# Single-residue variants of a minibinder against a putative aldolase

The target was a putative 4-hydroxy-4-methyl-2-oxoglutarate aldolase.

Target sequence: MVHVRRTIERADKSVIAMFAEVSPALAHEAMGRTGAMDAGLKPIYSGMKVCGPAITAQCHPGDNVMLHKALALAQPGDVIVASMGLVDTGAWGEVLTTSAVARGVAGLVIDGMVRDGLGIKNLGFPVFSRGLCMKGTVKETIGLVNHPICCGGVTVNPGDIVIGDDDGVVVIPRANATEELIRRCHDREQREHEMMERLRAGVTTLDLLGLDAMLKAKGLQEEG

Starting minibinder sequence: MVMEKMKRFLKKFFRMLRRWKRLAKATGTLGSEEGKRDLRWMRRLFKYFMKKFKRDYKKEKAAQ

Structure prediction before any mutation:
């Protein structure tokens, strides 16, 4: 079996750059409420943001050797997306971060834990994980690089676009990363801004969204 | 107001251009066929939104 695929297909750099201006929540809604990783995947410090094509790594629990291999193959702008299983180990720290920054990697999304949190923050490198853990790993077991993985309950194929912010991570399948989806994201954002202007002017969310009529039709009972 | 929407879009679009340029330089694709395709794509997106703002501005003025 082939463990490592050295090359992947990526969306055009213009597409990546444009999705970098789209929040994960907007993309999620525009995709019909798909692609969101589970809520346990959060930035290790508030304000971290990531956007880029995925280089994927499947690690054996407690063993980070395939993260080292994935990092060596990553190109500027890539996001490393990894799964390590249900184990309390810090799979990534300041040493790997130093290398990632030097190589132009855009960030890390790992279904697992990391360590050296302050060091990572001070290097300006975005990391999304299930948390921080000081326990070390070994480097002994062959896993996979650039195979489909499950991360945060979502299938991630190599080259898929991942977007992350404080709300979490969304995965955009590369085939769905179209001009139409980008336009839908931006149009939705503009509509939301318009709605907020009306709300600031005193229109209620109930009126804006027609919710009172819906609630009455469903038999809502009120007193007063 | 349409002007505020347009200003917000322009700020985002210029950020997208700067990010794209940095990435294209880092990967050596700036003057390539890939780079030309990227520029055509970004030009199409720009035109789409400018046309939308022009139409919305016309409607805003007509309502005064």
């Amino acid at each position: 079996m082939v463990h490592v695929r050295r090359t992947i297909e990526r969306a055009d750099k213009s597409v990546i750059a444009m999705f970098a201006e789209v929040s994960p929540a907007l993309a999620h809604e525009a995709m019909g409420r798909t692609g969101a990783m589970d809520a346990g995947l959060k930035p290790i410090y508030s304000g971290m943001k990531v956007c880029g094509p995925a280089i994927t790594a499947q690690c054996h629990p407690g063993d980070n050797v395939m993260l080292h291999k994935a990092l060596a193959l990553a190109q500027p702008g890539d996001v490393i997306v990894a799964s390590m299983g249900l184990v309390d180990t810090g799979a990534w720290g300041e040493v790997l971060t130093t290398s990632a920054v030097a190589r132009g990697v855009a960030g890390l999304v790992i279904d697992g834990m990391v360590r050296d949190g302050l060091g990572i923050k001070n290097l300006g490198f975005p990391v999304f994980s299930r948390g921080l853990c000081m326990k070390g790993t070994v480097k002994e077991t062959i896993g996979l690089v650039n195979h489909p993985i499950c991360c945060g309950g979502v299938t991630v194929n190599p080259g898929d676009i991942v977007i992350g912010d404080d709300d979490g991570v969304v995965v955009i399948p590369r085939a769905n990363a179209t001009e139409e989806l980008i336009r839908r994201c931006h149009d939705r954002e503009q509509r939301e801004h318009e709605m907020m202007e009306r709300l600031r002017a005193g229109v209620t969310t109930l009126d804006l969204l027609g919710l009172d009529a819906m609630l009455k039709a469903k038999g809502l009972q009120e007193e007063g | 107001m349409v002007m505020e929407k347009m200003k917000r879009f322009l700020k985002k679009f210029f950020r997208m251009l700067r990010r794209w340029k940095r990435l294209a330089k880092a990967t050596g694709t700036l003057g390539s066929e890939e780079g030309k395709r990227d520029l055509r794509w970004m030009r199409r997106l720009f035109k789409y939104f400018m046309k939308k703002f022009k139409r919305d501005y016309k409607k805003e003025k007509a309502a005064q």

All structures and outcomes below were computed predictions, and none was confirmed by experiment.

## 1. Candidate F49S

F49S, in the binder's second helix, left predicted binding about the same, and the starting design remained the reference. The phenylalanine had rested against target H186, whereas serine made no lasting contact with the target. Binder K12 also lost its hydrogen bond to H186, so neither interaction appeared essential.

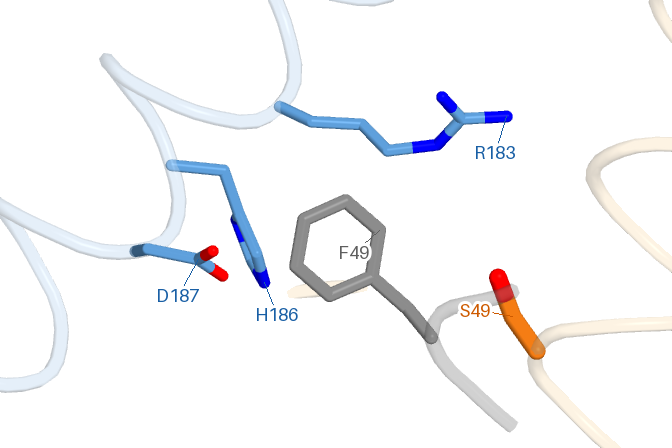
F49S near target R183, H186 and D187, with the old side chain in gray, the new one in orange and target residues in blue. Throughout, dashed lines are the polar contacts of just the one model drawn; the text follows the consensus of the predictions, so the two can differ.

## 2. Candidate F49L

With F49L, the design was less likely to bind, by the model, and the swap was dropped. Leucine still touched target H186, but binder K12 and D38 lost hydrogen bonds to target H186 and the S14 backbone, respectively, and binder L45 lost contact with target I182. These changes did not clearly explain why leucine fared worse than serine.

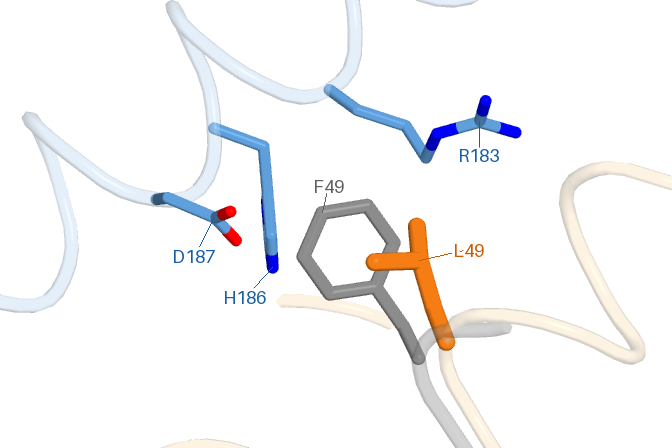
F49L beside target R183, H186 and D187.

## 3. Candidate K5R

The predicted effect of K5R, in the first helix, was strongly positive, and this candidate became the reference. Lysine had formed a salt bridge with target E194. Arginine lay along target H193 and E194 and paired with E197, while binder R8 gained a hydrogen bond to H193. Arginine offers longer reach and a broad, flat charged group, but the contacts alone did not establish the cause of so large a gain.

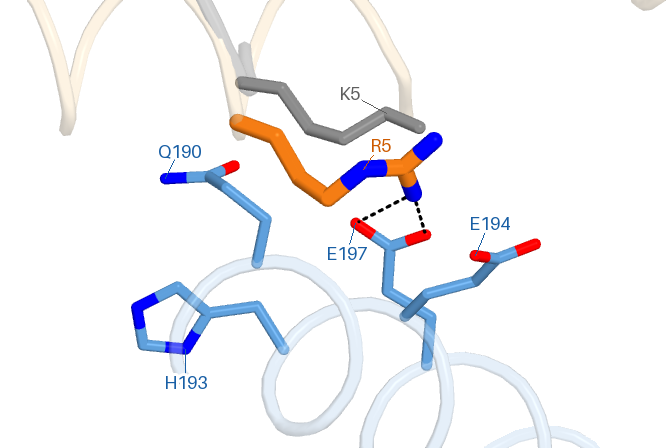
K5R with target Q190, H193, E194 and E197.

## 4. Candidate W41I

W41I, in the second helix, was expected to enhance affinity and was carried forward alongside K5R. Tryptophan had spread across target V15, M18, T178, E179 and I182, whereas isoleucine met D12, S14 and E179. A close approach between the negative charges of binder E34 and target D12 also disappeared. Removing the bulky ring may have let the helix settle more comfortably.

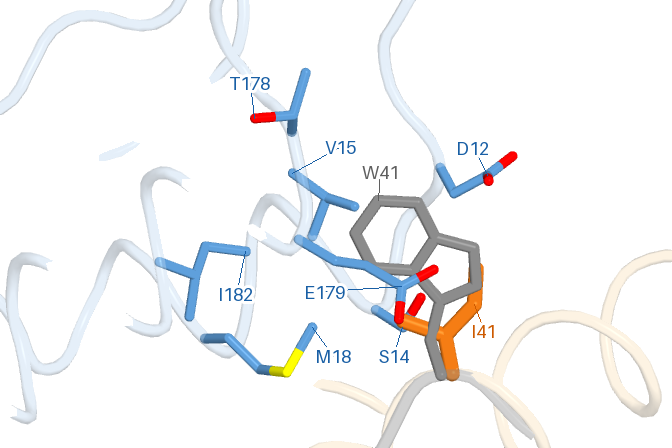
W41I among target D12, S14, V15, M18, T178, E179 and I182.

## 5. Candidate R15P

R15P had a negative predicted effect and was not kept. The arginine's salt bridge with target E21 gave way to a marginal contact, and binder M16 lost touch with target A17. Proline lacks the backbone amide hydrogen that helical bonding requires, so it probably disturbed the first helix where it faced the target.

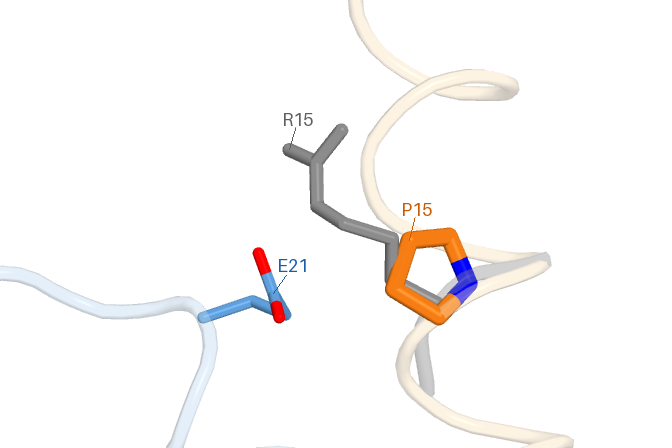
R15P next to target E21.

## 6. Candidate M1H

M1H made no appreciable difference to predicted binding, and the reference stood. Methionine, at the binder's N-terminus, had only grazed target E197. Histidine formed a hydrogen bond to that glutamate through its backbone, an interaction that may be worth little at an exposed chain end.

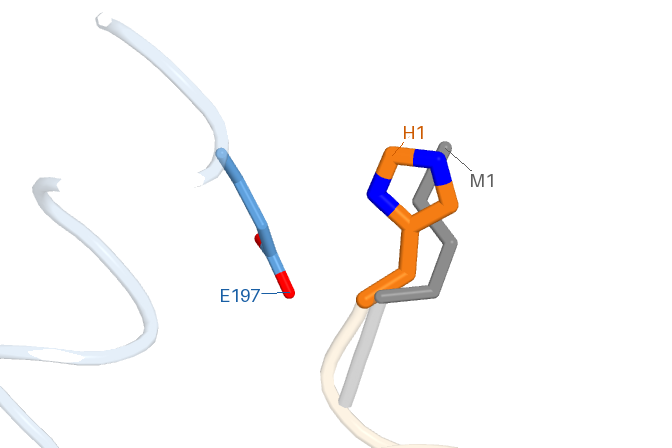
M1H near target E197.

## 7. Candidate R5E

Despite reversing a charge, R5E left the design about as likely to bind, by the model, and arginine was retained. The salt bridge to target E197 vanished, as did the hydrogen bond from binder R8 to target H193. The glutamate instead touched target Q190 and hydrogen-bonded to H193, and binder K52 gained a hydrogen bond to Q190. Either these contacts compensated or the salt bridge had contributed little.

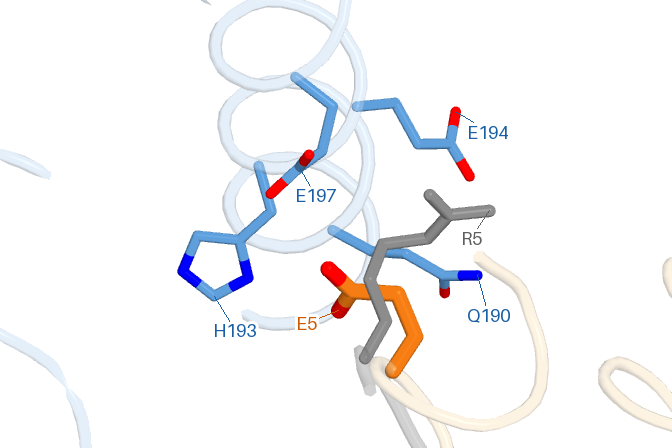
R5E with target Q190, H193, E194 and E197.

## 8. Candidate R8T

The predicted effect of R8T, in the first helix, was neutral, and the swap was not adopted. Arginine had lain against target H193 and hydrogen-bonded to it, while the shorter threonine scarcely reached it. That hydrogen bond therefore seemed dispensable.

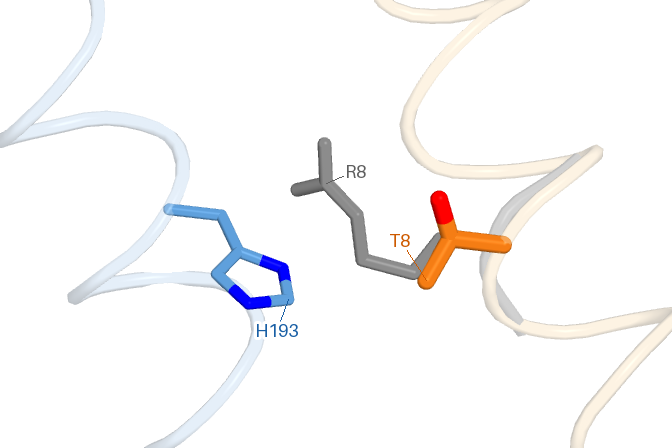
R8T beside target H193.

## 9. Candidate I41S

I41S was expected neither to enhance nor to reduce affinity, so isoleucine stayed. Serine replaced the contacts with target D12, S14 and E179 by a hydrogen bond to E179. That a small polar residue did about as well suggested that the earlier gain owed more to removing tryptophan than to hydrophobic contact by isoleucine.

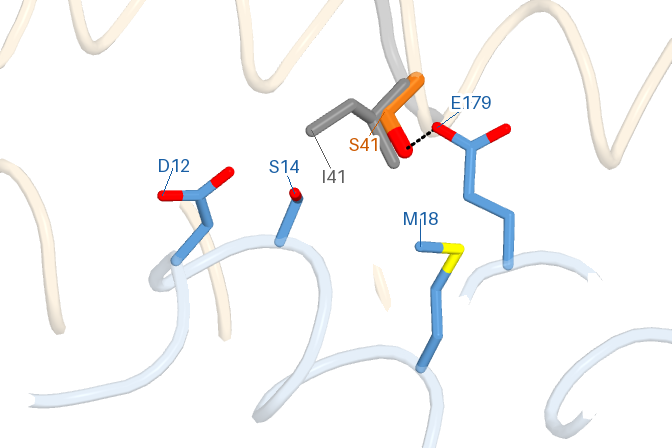
I41S among target D12, S14, M18 and E179.

## 10. Candidate M16A

M16A, in the first helix, made the design more likely to bind, by the model, and joined K5R/W41I in the reference. Methionine had contacted target A17, M18, E21 and H186, of which alanine kept A17 and M18. Binder F13, I41 and F49 newly reached target M18, V15 and R183, respectively, although binder L45 lost target R183 and binder F49 lost target D187. A small, helix-favoring side chain plausibly allowed the surrounding residues a closer fit.

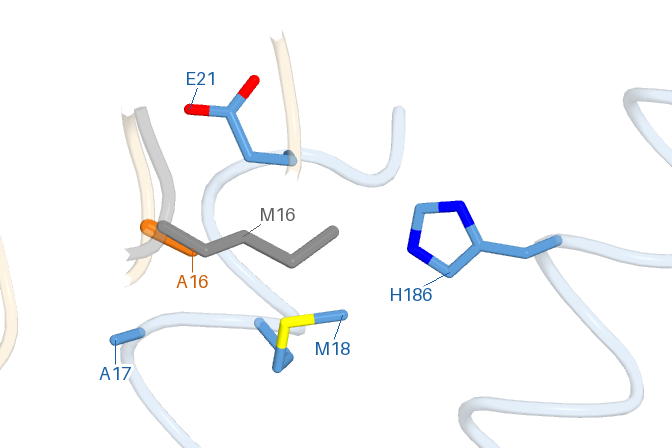
M16A facing target A17, M18, E21 and H186.

## 11. Candidate R15Y

Predicted binding was essentially unchanged by R15Y, which was set aside. Tyrosine stayed against target E21 but could not form the arginine's salt bridge. This tolerance suggested that the penalty for proline arose from its effect on the backbone or from lost packing, rather than from lost charge.

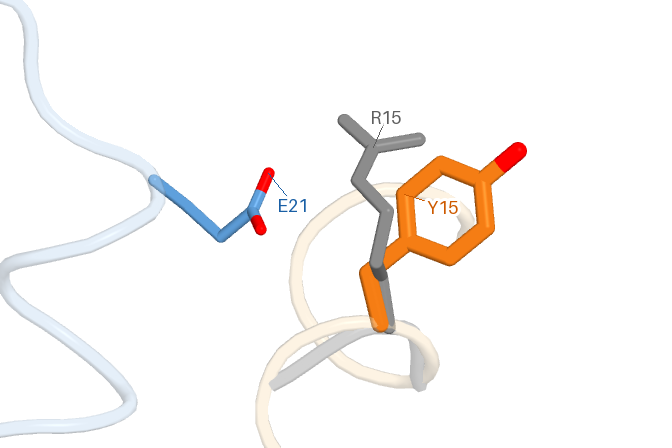
R15Y next to target E21.

## 12. Candidate K52R

K52R, in the second helix, had a negligible predicted effect, and lysine was kept. Arginine turned a simple contact with target D187 into a salt bridge. Charge pairs at a surface compete with water, which may be why this one brought no evident benefit.

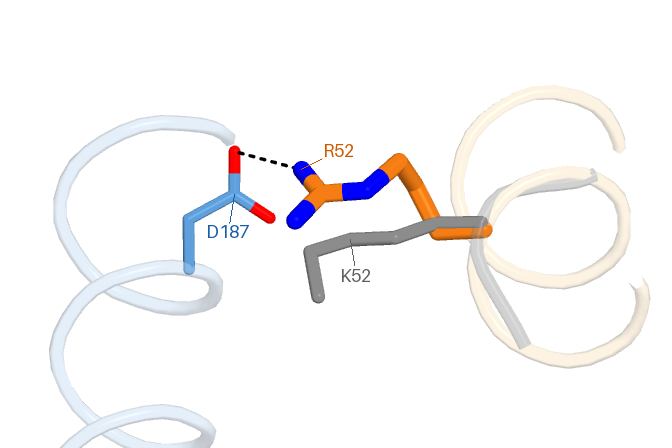
K52R beside target D187.

## 13. Candidate E4Y

By the model, the E4Y candidate was about as likely to bind as the reference, which it did not replace. Neither glutamate nor tyrosine engaged the target consistently from this first-helix position, in keeping with the neutral result.

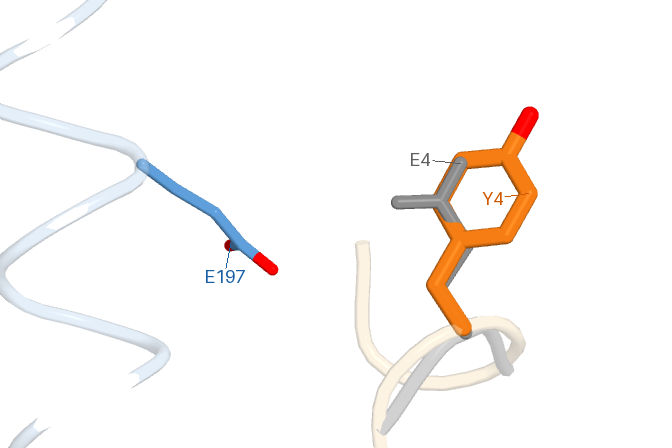
E4Y shown with target E197.

## 14. Candidate M1H

M1H, now made in the reference containing M16A, again left expected affinity about the same and was not retained. Both methionine and histidine merely brushed target E197, and the backbone hydrogen bond seen earlier did not recur.

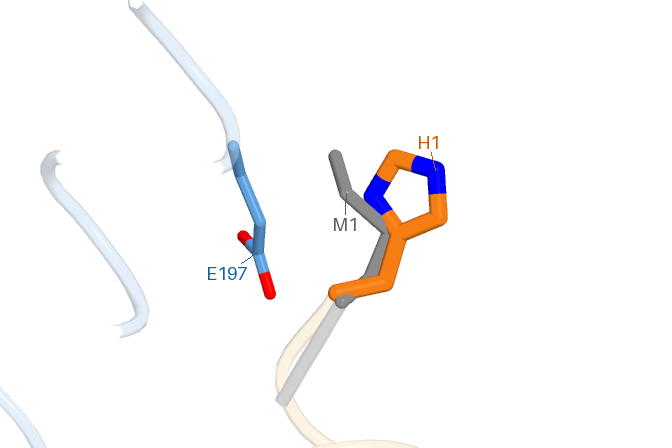
M1H alongside target E197.

## 15. Candidate M1S

For M1S, the predicted effect was neutral, and the reference was unchanged. The serine backbone hydrogen-bonded to target E197, which methionine had hardly reached. As with histidine, a bond from the end of the chain appeared to add little.

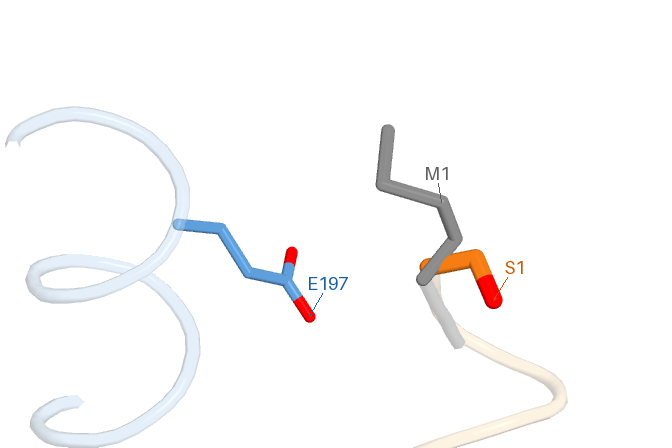
M1S near target E197.

## 16. Candidate R8Y

R8Y was not expected to alter affinity appreciably, and arginine remained. Tyrosine kept contact with target H193 but directed its hydrogen bond to target E189, while binder K12 gained a hydrogen bond to the backbone of target E21. Together with R8T, this indicated that position 8 tolerated quite different side chains.

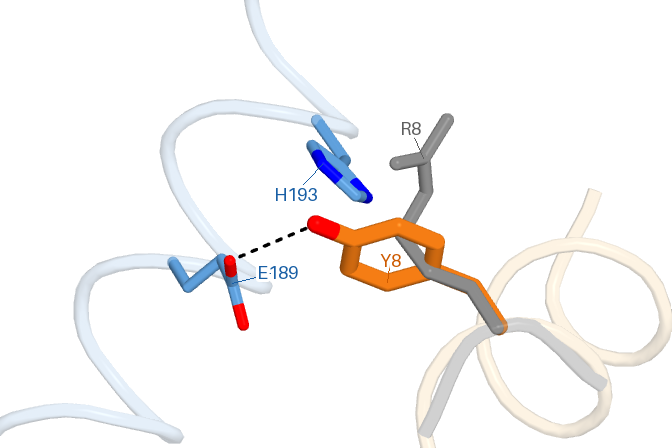
R8Y with target E189 and H193.

## 17. Candidate R5K

The reversion R5K left predicted binding about level, so the reference kept arginine. Lysine paired with target E194 instead of E197 and no longer touched H193. Binder K12 gained a hydrogen bond to the backbone of target E21, and binder L23 reached target P76. The contacts did not explain why reversing a large gain cost so little, although W41I and M16A may have made the interface less dependent on position 5.

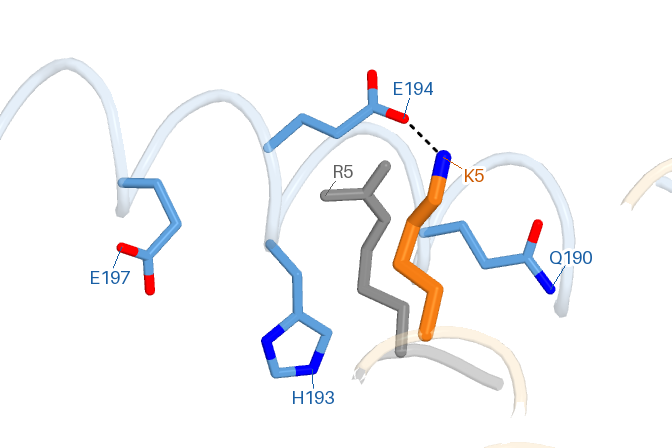
R5K with target Q190, H193, E194 and E197.

## Final design and target preferences

The best design overall was K5R/M16A/W41I, which was far more likely to bind than the starting design, by the model, and had a confidently predicted interface.

Final sequence: MVMERMKRFLKKFFRALRRWKRLAKATGTLGSEEGKRDLRIMRRLFKYFMKKFKRDYKKEKAAQ

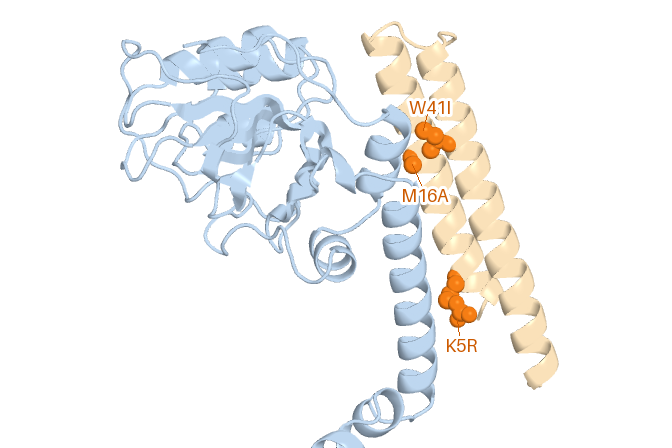
The final complex, with the target in pale blue, the binder in pale orange and the side chains changed by K5R/M16A/W41I as orange spheres.

The predictions favored two binder helices laid against the target stretches D12 to E21 and E179 to E197. At the largely nonpolar center, binder F13, A16, M42 and L45 gathered around target M18. Nearby, binder W20 and D38 engaged target K13 and S14, and binder Y48 met target R183 and D187. Around them, binder R5, K12, R15, R37 and R44 paired with target E197, E189, E21, D12 and E179, respectively, and binder E34 paired with target K13. Most of these positions were never varied, so their roles rested on modelled contacts alone.

The clearest predicted preference was for modest size near the center: alanine over methionine at binder position 16, and isoleucine over tryptophan at 41, where serine did about as well. Arginine was favored at position 5 in the starting design, although glutamate and lysine matched it in later backgrounds. Positions 1, 4, 8 and 52 tolerated the swaps tried, and added polar bonds there brought no predicted gain. The predictions argued against proline at position 15, where arginine and tyrosine both served, and against leucine at 49, where phenylalanine and serine were comparable.